# A nanobody against the dematin headpiece domain

The target is the headpiece (HP) domain of human dematin, an actin-binding protein of the red cell membrane skeleton. The binder is a 124-residue nanobody (VHH).

Target sequence: VLEQKIYPYEMLVVTNKGRTKLPPGVDRMRLERHLSAEDFSRVFAMSPEEFGKLALWKRNELKKKASLF

Starting nanobody: EVQLLESGGGLVQPGGSLRLSCAASGFSFYDNYTSWVRQAPGKGPEWVSGISGIAGIEYYARSVEGRFTISRDNSKNTLYLQMNSLRAEDTAVYYCAKGAYLSFDNYHPYIAHRGQGTLVTVSS

Structure prediction before any mutation:
Amino acid sequence: VLEQKIYPYEMLVVTNKGRTKLPPGVDRMRLERHLSAEDFSRVFAMSPEEFGKLALWKRNELKKKASLF
Amino acid sequence: EVQLLESGGGLVQPGGSLRLSCAASGFSFYDNYTSWVRQAPGKGPEWVSGISGIAGIEYYARSVEGRFTISRDNSKNTLYLQMNSLRAEDTAVYYCAKGAYLSFDNYHPYIAHRGQGTLVTVSS
Repeated sequence: VLEQKIYPYEMLVVTNKGRTKLPPGVDRMRLERHLSAEDFSRVFAMSPEEFGKLALWKRNELKKKASLF
Repeated sequence: EVQLLESGGGLVQPGGSLRLSCAASGFSFYDNYTSWVRQAPGKGPEWVSGISGIAGIEYYARSVEGRFTISRDNSKNTLYLQMNSLRAEDTAVYYCAKGAYLSFDNYHPYIAHRGQGTLVTVSS
């Protein structure tokens, strides 16, 4: 199991303008896992635990709104 | 110092609309979860709607989804709640709050900064 690196939200944001340069070792399918707990709360207004209890379609919807999809 | 001042409440008939405003100082909406909470007579506080900080993700209680819209103007540091299709059950004092009912450690209302409230009465 690889240990996840934490990056500022700004470094993980995906835009439609072009290719996003992601930091080393990120899981592009789970960008939100690379947020600190503080940034996760600022972005989603819930803990990672609460977020994980949501249905997949809802998690994907919130990630798209946060530009992390 | 955090300050929140709600306004826009009043008496309205069922099916009507009202827009609440919350002027805030001492913090930035961009960096903080903010929300609307209401308390009907004889009942405990009920979370109504919230908006996340950075991303501006909107959340709604099931009882108001589709009828209420939360929004903010970060340049004016003002939070809004547009309430449409009002029902008698929406009668309550409405509070603007800094801090999250969504936080495990801070779900209780007594630790949220909130204003004095604005009364909304929906009655024929």

The site considered here is mostly helical, comprising target Y9, E10, D39, S41 to F44, E50, L62, K65 and A66, with A45 and M46 in a loop. All structures and binding outcomes come from computational predictions of the complex, and none is measured.

Each variant is compared with the parent, the best design at that point. Mutations are always in the nanobody, which is numbered sequentially rather than by an antibody scheme.

## Side chains across the three CDRs

The first variant combines T34->M in CDR1 with I54->L in CDR2, and its predicted binding ties with the parent's. One mutation replaces a small polar side chain with a longer hydrophobic one, and the other moves a branch point away from the backbone. Neither the starting nanobody nor the variant is placed reliably on the target, so contacts cannot be compared. Both mutations are set aside.

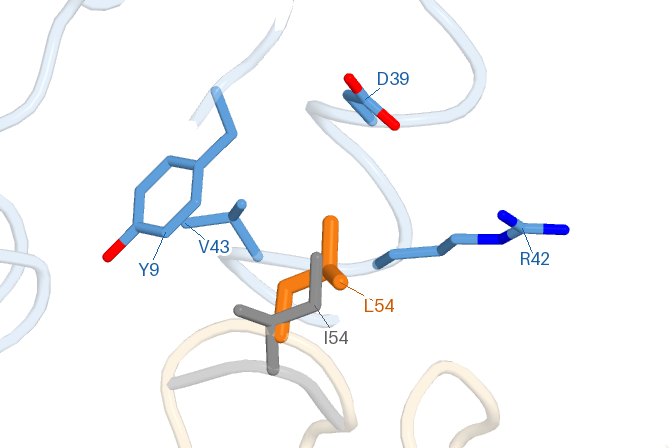
Binder I54->L near target Y9, D39, R42 and V43, with the old side chain gray, the new one orange and target residues blue. Only one of the repeated predictions is pictured each time, with dashes for its possible hydrogen bonds; the text goes by what most predictions agree on, which may be fewer bonds.

For Y33->M in CDR1 with Y59->V in CDR2, the computed verdict is an impaired binder. Each position gives up an aromatic ring and a hydroxyl group. With no dependable model of either complex, the decline cannot be traced to a contact, and the parent stays.

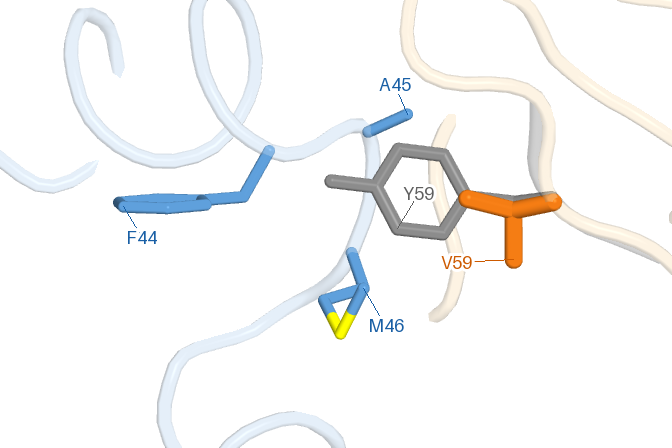
Binder Y59->V near target F44, A45 and M46, with the parent overlaid on the variant's pose.

According to the model, Y59->V paired with Y107->R in CDR3 probably lowers affinity. The binding orientation is again uncertain. Two weaker variants now share valine at binder position 59, which suggests that the tyrosine is useful, although the accompanying mutations could be responsible.

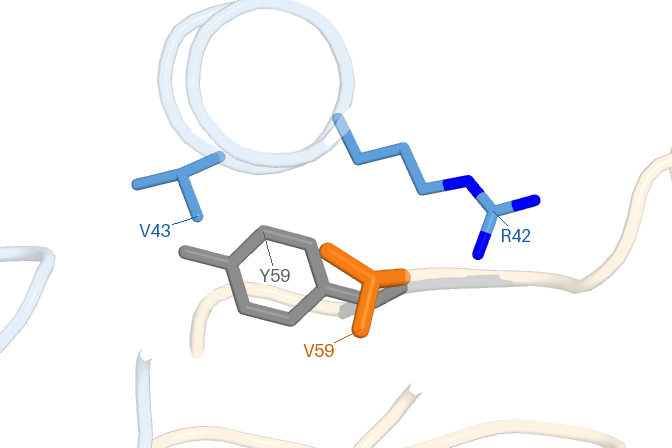
Binder Y59->V near target R42 and V43, with the parent overlaid on the variant's pose.

When the CDR3 variant F104->L with Y107->G is set against the parent, its predicted binding is slightly inferior. The loop loses two aromatic side chains, and glycine may make it more flexible, but there is no trustworthy interface against which to check this explanation.

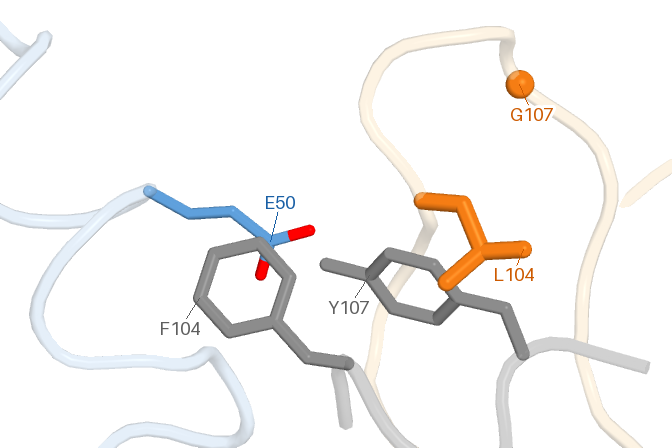
Binder F104->L and Y107->G near target E50, with the parent overlaid on the variant's pose.

Following I57->Y in CDR2 and F104->N in CDR3, modelled affinity decreases relative to the parent. The first mutation adds bulk, while the second trades a hydrophobic ring for a small amide. The complex remains too uncertain to show which matters, and the starting nanobody is still the parent.

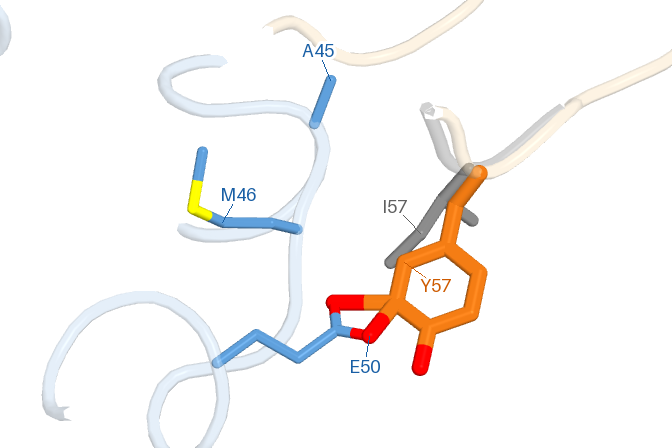
Binder I57->Y near target A45, M46 and E50, with the parent overlaid on the variant's pose.

Carrying Y33->N and I54->L, the nanobody is predicted to be a far stronger binder than the parent, and it now adopts a defined pose. Binder N33 hydrogen-bonds to the backbone of target S41 and rests against A45. Binder L54 nestles among target Y9, D39, R42 and V43, and its backbone hydrogen-bonds to that of R42.

A short amide is well suited to meeting an exposed backbone, while leucine can cover the tyrosine ring, the valine and the aliphatic part of the arginine. Since I54->L brings no gain alongside T34->M, the improvement plausibly depends on N33 or on the pair together. This variant becomes the parent.

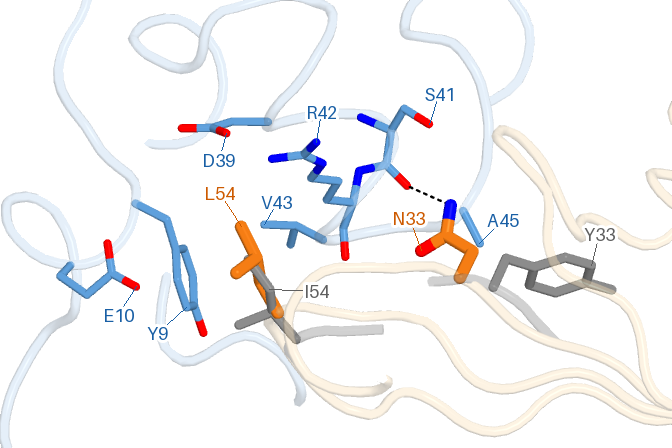
Binder I54->L and Y33->N with target Y9, E10, D39, S41, R42, V43 and A45.

## CDR1 and CDR2 along target S41 to M46

Comparing S52->Y plus Y59->V with the new parent gives a large predicted advantage to the parent. There, binder S52 hydrogen-bonds to the backbone of target V43, while binder Y59 bonds to the backbone of target F44 and lies against F44, M46 and L62. The variant has no reliable pose. Tyrosine may be too large for the serine's place, and valine has neither the reach nor the hydroxyl of Y59, so either mutation could disrupt the fit.

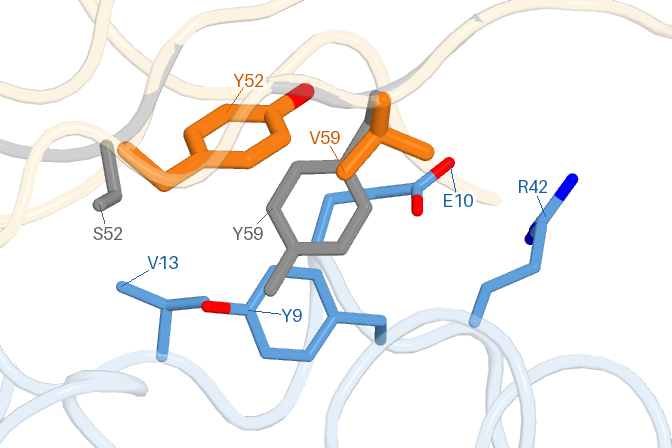
Binder S52->Y and Y59->V near target Y9, E10, V13 and R42, with the parent overlaid on the variant's pose.

The variant with N33->Y and the CDR3 mutation A100->T is assessed by the model as an impaired binder. The restored tyrosine still touches target A45 but lacks the hydrogen bond to the S41 backbone. Binder A100 only grazes target S41, and T100 makes no consistent contact.

Elsewhere, the backbone hydrogen bond to target R42 passes from binder D31 to Y30, and binder Y59 stops packing against target F44. New salt bridges, from binder D31 to target R42 and from binder D105 to target K53, apparently do not compensate. The result supports a role for N33 without isolating it, and the parent is retained.

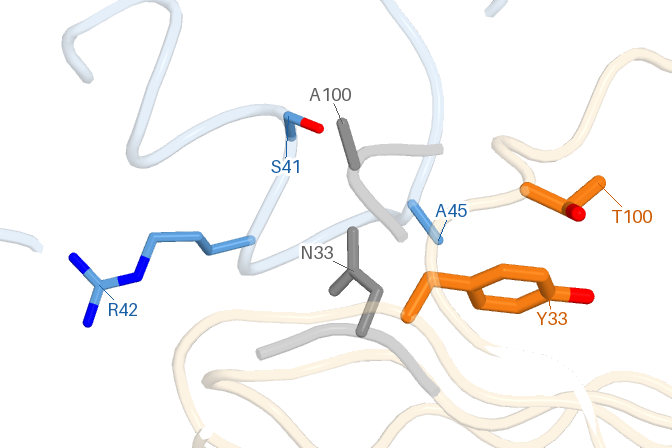
Binder N33->Y and A100->T with target S41, R42 and A45.

In the model, D31->E in CDR1 with G53->A in CDR2 probably boosts affinity slightly. Both positions keep their backbone hydrogen bonds to target R42, and A53 now also packs against that residue. The added methyl group may fill a small gap or steady the loop, although a contribution from the longer acidic side chain cannot be excluded. Both mutations pass into the parent.

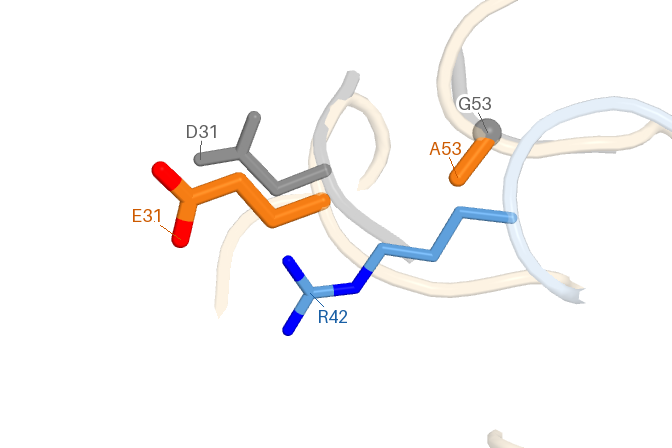
Binder G53->A and D31->E with target R42.

Set against this parent, L54->Y with F104->Y shows far inferior predicted binding. Binder Y54 still touches target Y9, R42 and V43, but the backbone hydrogen bond to R42 is gone. Binder F104 lies against target M46, L54 and K58, whereas Y104 keeps only target L54.

Binder E31 also loses its bond to target R42, and binder A55 and Y59 lose their packing against target V43 and L62, respectively. New contacts from binder N33 to target R42, and from binder L102 to target A45 and M46, accompany these losses. One reading is that the larger ring at binder position 54 displaces CDR2 from the target backbone, although F104->Y may share responsibility. Neither is kept.

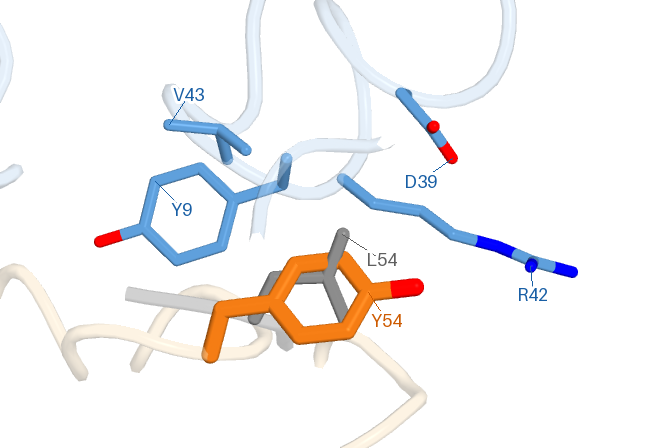
Binder L54->Y with target Y9, D39, R42 and V43.

## CDR3 and the target surface from A45 to K58

After F104->L and D105->L, predicted affinity is maintained at about the parent's level. Binder L104 keeps the contacts with target L54 and K58 but releases M46, which binder Y101 and S103 now touch. Binder L105 reaches target E50, whereas the aspartate has no stable partner, and binder I57 parts from target L62. The contacts appear to be redistributed without net benefit, and the parent stays.

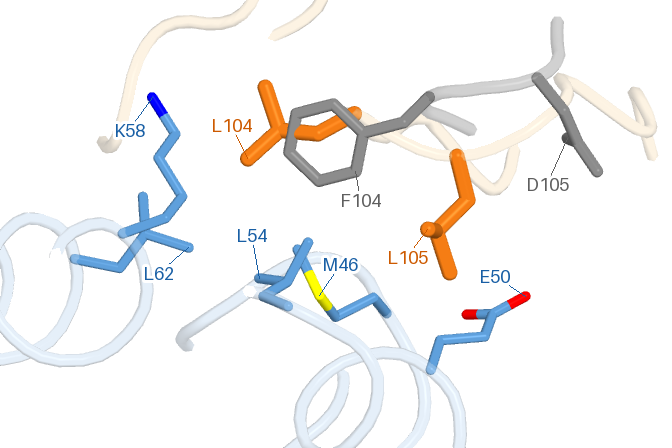
Binder F104->L and D105->L with target M46, E50, L54, K58 and L62.

With G99->I and F104->L, the nanobody is expected to bind much as the parent does. Binder position 99 has no persistent target contact with either residue, and L104 touches target M46 and L54 but not K58. Binder A100 gains a backbone hydrogen bond to target S41, and binder S52 and Y101 gain packing against target F44 and M46, respectively, while binder I57 again loses target L62. The added contacts bring no clear advantage, so the mutations are not carried forward.

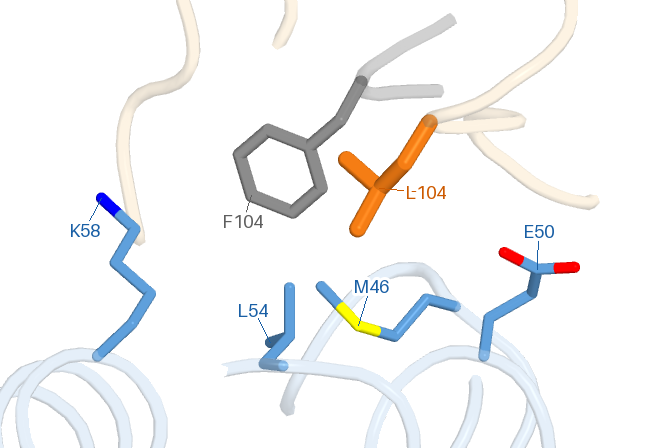
Binder F104->L with target M46, E50, L54 and K58.

For Y101->G with A112->E versus the parent, a slight predicted advantage goes to the variant. Glycine gives up the tyrosine's contact with target A45, and binder position 112 has no consistent contact before or after. The contacts do not explain this gain. Both mutations join the parent.

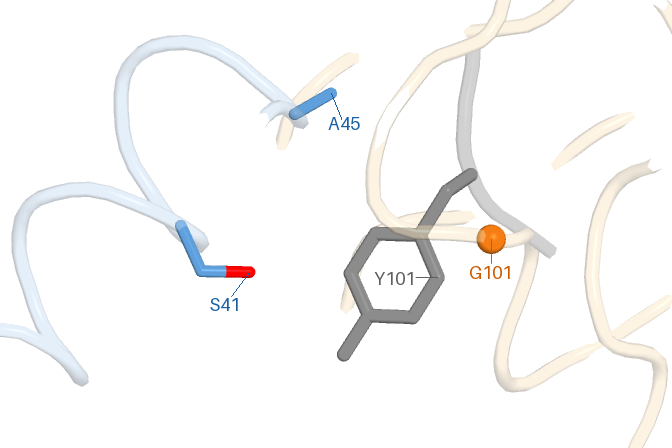
Binder Y101->G with target S41 and A45.

The pair F104->L and D105->L returns in this new background, and the computed verdict is an equivalent binder. In the parent, F104 now rests on target A45. In the variant, L104 meets target M46, L54 and K58, and binder L105 meets target E50. These gains may be offset by the loss of a hydrogen bond from binder Y30 to target E10, and of packing by binder L54 against target D39 and binder I57 against target L62. The parent is unchanged.

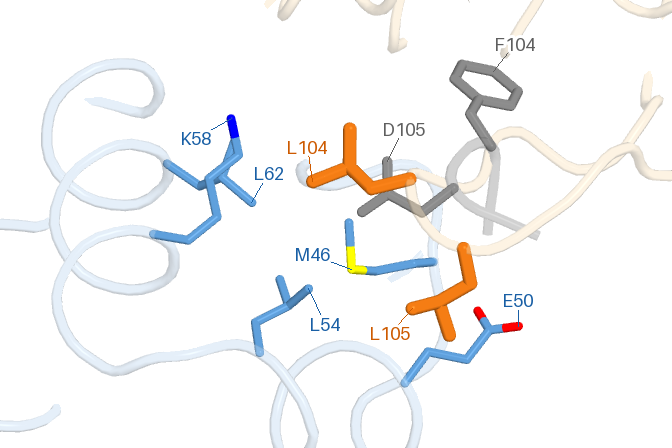
Binder F104->L and D105->L near target M46, E50, L54, K58 and L62, with the parent overlaid on the variant's pose.

The model indicates that F104->L with H108->K probably does not alter affinity. Binder position 104 shifts from target A45 to E50, and neither histidine nor lysine at position 108 engages the target steadily. Binder Y107 gains a hydrogen bond and packing with target E50, while binder I57 loses target L62. Such changes of partner at little cost suggest that this part of CDR3 is an adaptable edge of the interface. The parent is kept.

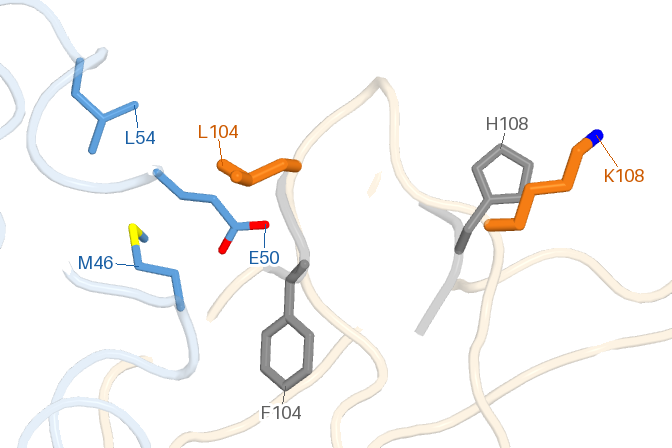
Binder F104->L and H108->K near target M46, E50 and L54, with the parent overlaid on the variant's pose.

## CDR2 and CDR3 around target V43 and A45

When S52->D with L102->Y is compared with the parent, its modelled binding is far inferior, and the nanobody no longer has a well-defined placement. In the parent, S52 hydrogen-bonds to the backbone of target V43, while binder L102 only brushes target S41, A45 and M46. Charged aspartate cannot donate a hydrogen bond as serine does and is costly to bury. A need for serine would fit both this result and that with S52->Y, but neither mutation is tested alone.

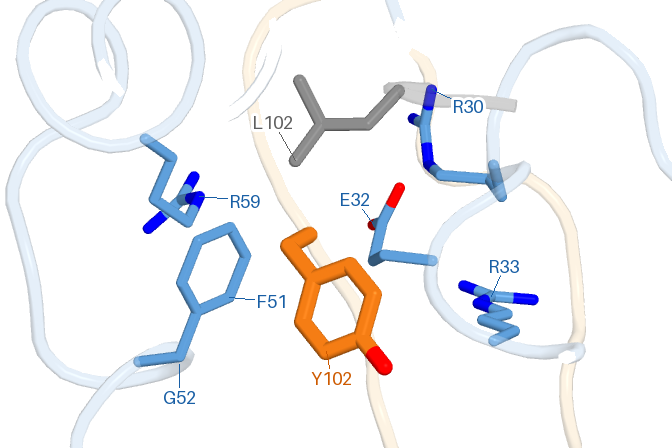
Binder L102->Y near target R30, E32, R33, F51, G52 and R59, with the parent overlaid on the variant's pose.

Following A55->D and L102->Y, predicted affinity decreases sharply from that of the same parent, and the pose is again uncertain. Binder A55 sits against target V43 and A66, a nonpolar patch that is likely to disfavor a carboxylate. However, L102->Y is common to this variant and the preceding one, so its bulk could also account for both losses. The mutations are discarded.

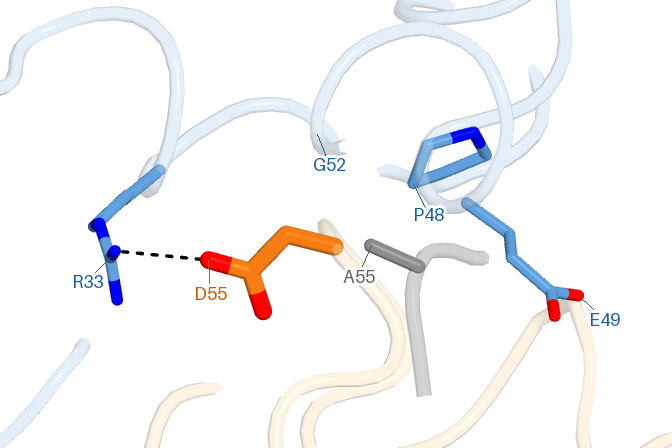
Binder A55->D near target R33, P48, E49 and G52, with the parent overlaid on the variant's pose.

## The interface as a whole

The best design overall carries D31->E, Y33->N, G53->A, I54->L, Y101->G and A112->E. It is predicted to bind far better than the starting nanobody, and its modelled interface is of moderate confidence.

Final nanobody: EVQLLESGGGLVQPGGSLRLSCAASGFSFYENNTSWVRQAPGKGPEWVSGISALAGIEYYARSVEGRFTISRDNSKNTLYLQMNSLRAEDTAVYYCAKGAGLSFDNYHPYIEHRGQGTLVTVSS

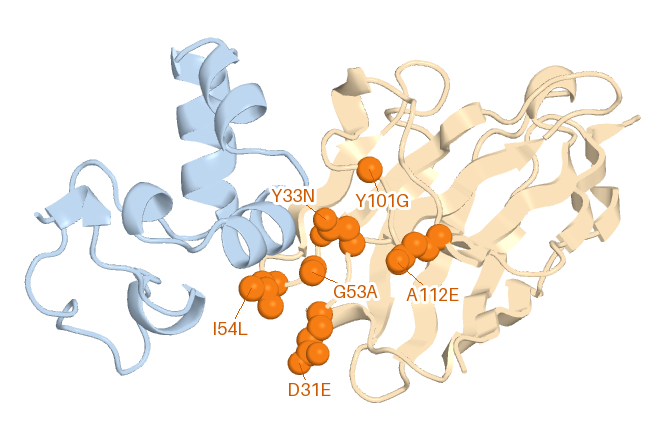
The whole final complex, with the target pale blue, the binder pale orange and side chains that differ from the start shown as orange spheres.

The predictions favor a binder that follows the target backbone from S41 to F44 with hydrogen bonds. A short amide at binder position 33 meets target S41, the backbone of binder A53 and L54 meets target R42, a small hydroxyl side chain at binder position 52 meets target V43, and binder Y59 reaches target F44. Alongside these, binder Y30 bonds to target E10, and the backbone of binder E31 to target R42.

Around these bonds, the favored packing is hydrophobic and closely sized. It comprises alanine at binder position 53 against target R42, leucine at 54 against target Y9, D39, R42 and V43, and alanine at 55 against target V43 and A66. Binder I57 and Y59 together cover target F44, M46, L62 and K65. CDR3 appears to contribute less, accepting either phenylalanine or leucine at position 104 and gaining nothing clear from extra contacts with target E50.

The predictions disfavor variants that put bulk or charge at binder position 52, tyrosine at 33, 54 or 102, aspartate at 55, or valine at 59. Because every mutation is tested with a partner, these individual preferences remain inferences. Together they favor keeping CDR1 and CDR2 close to the target backbone, with side chains that add packing without displacing the hydrogen bonds.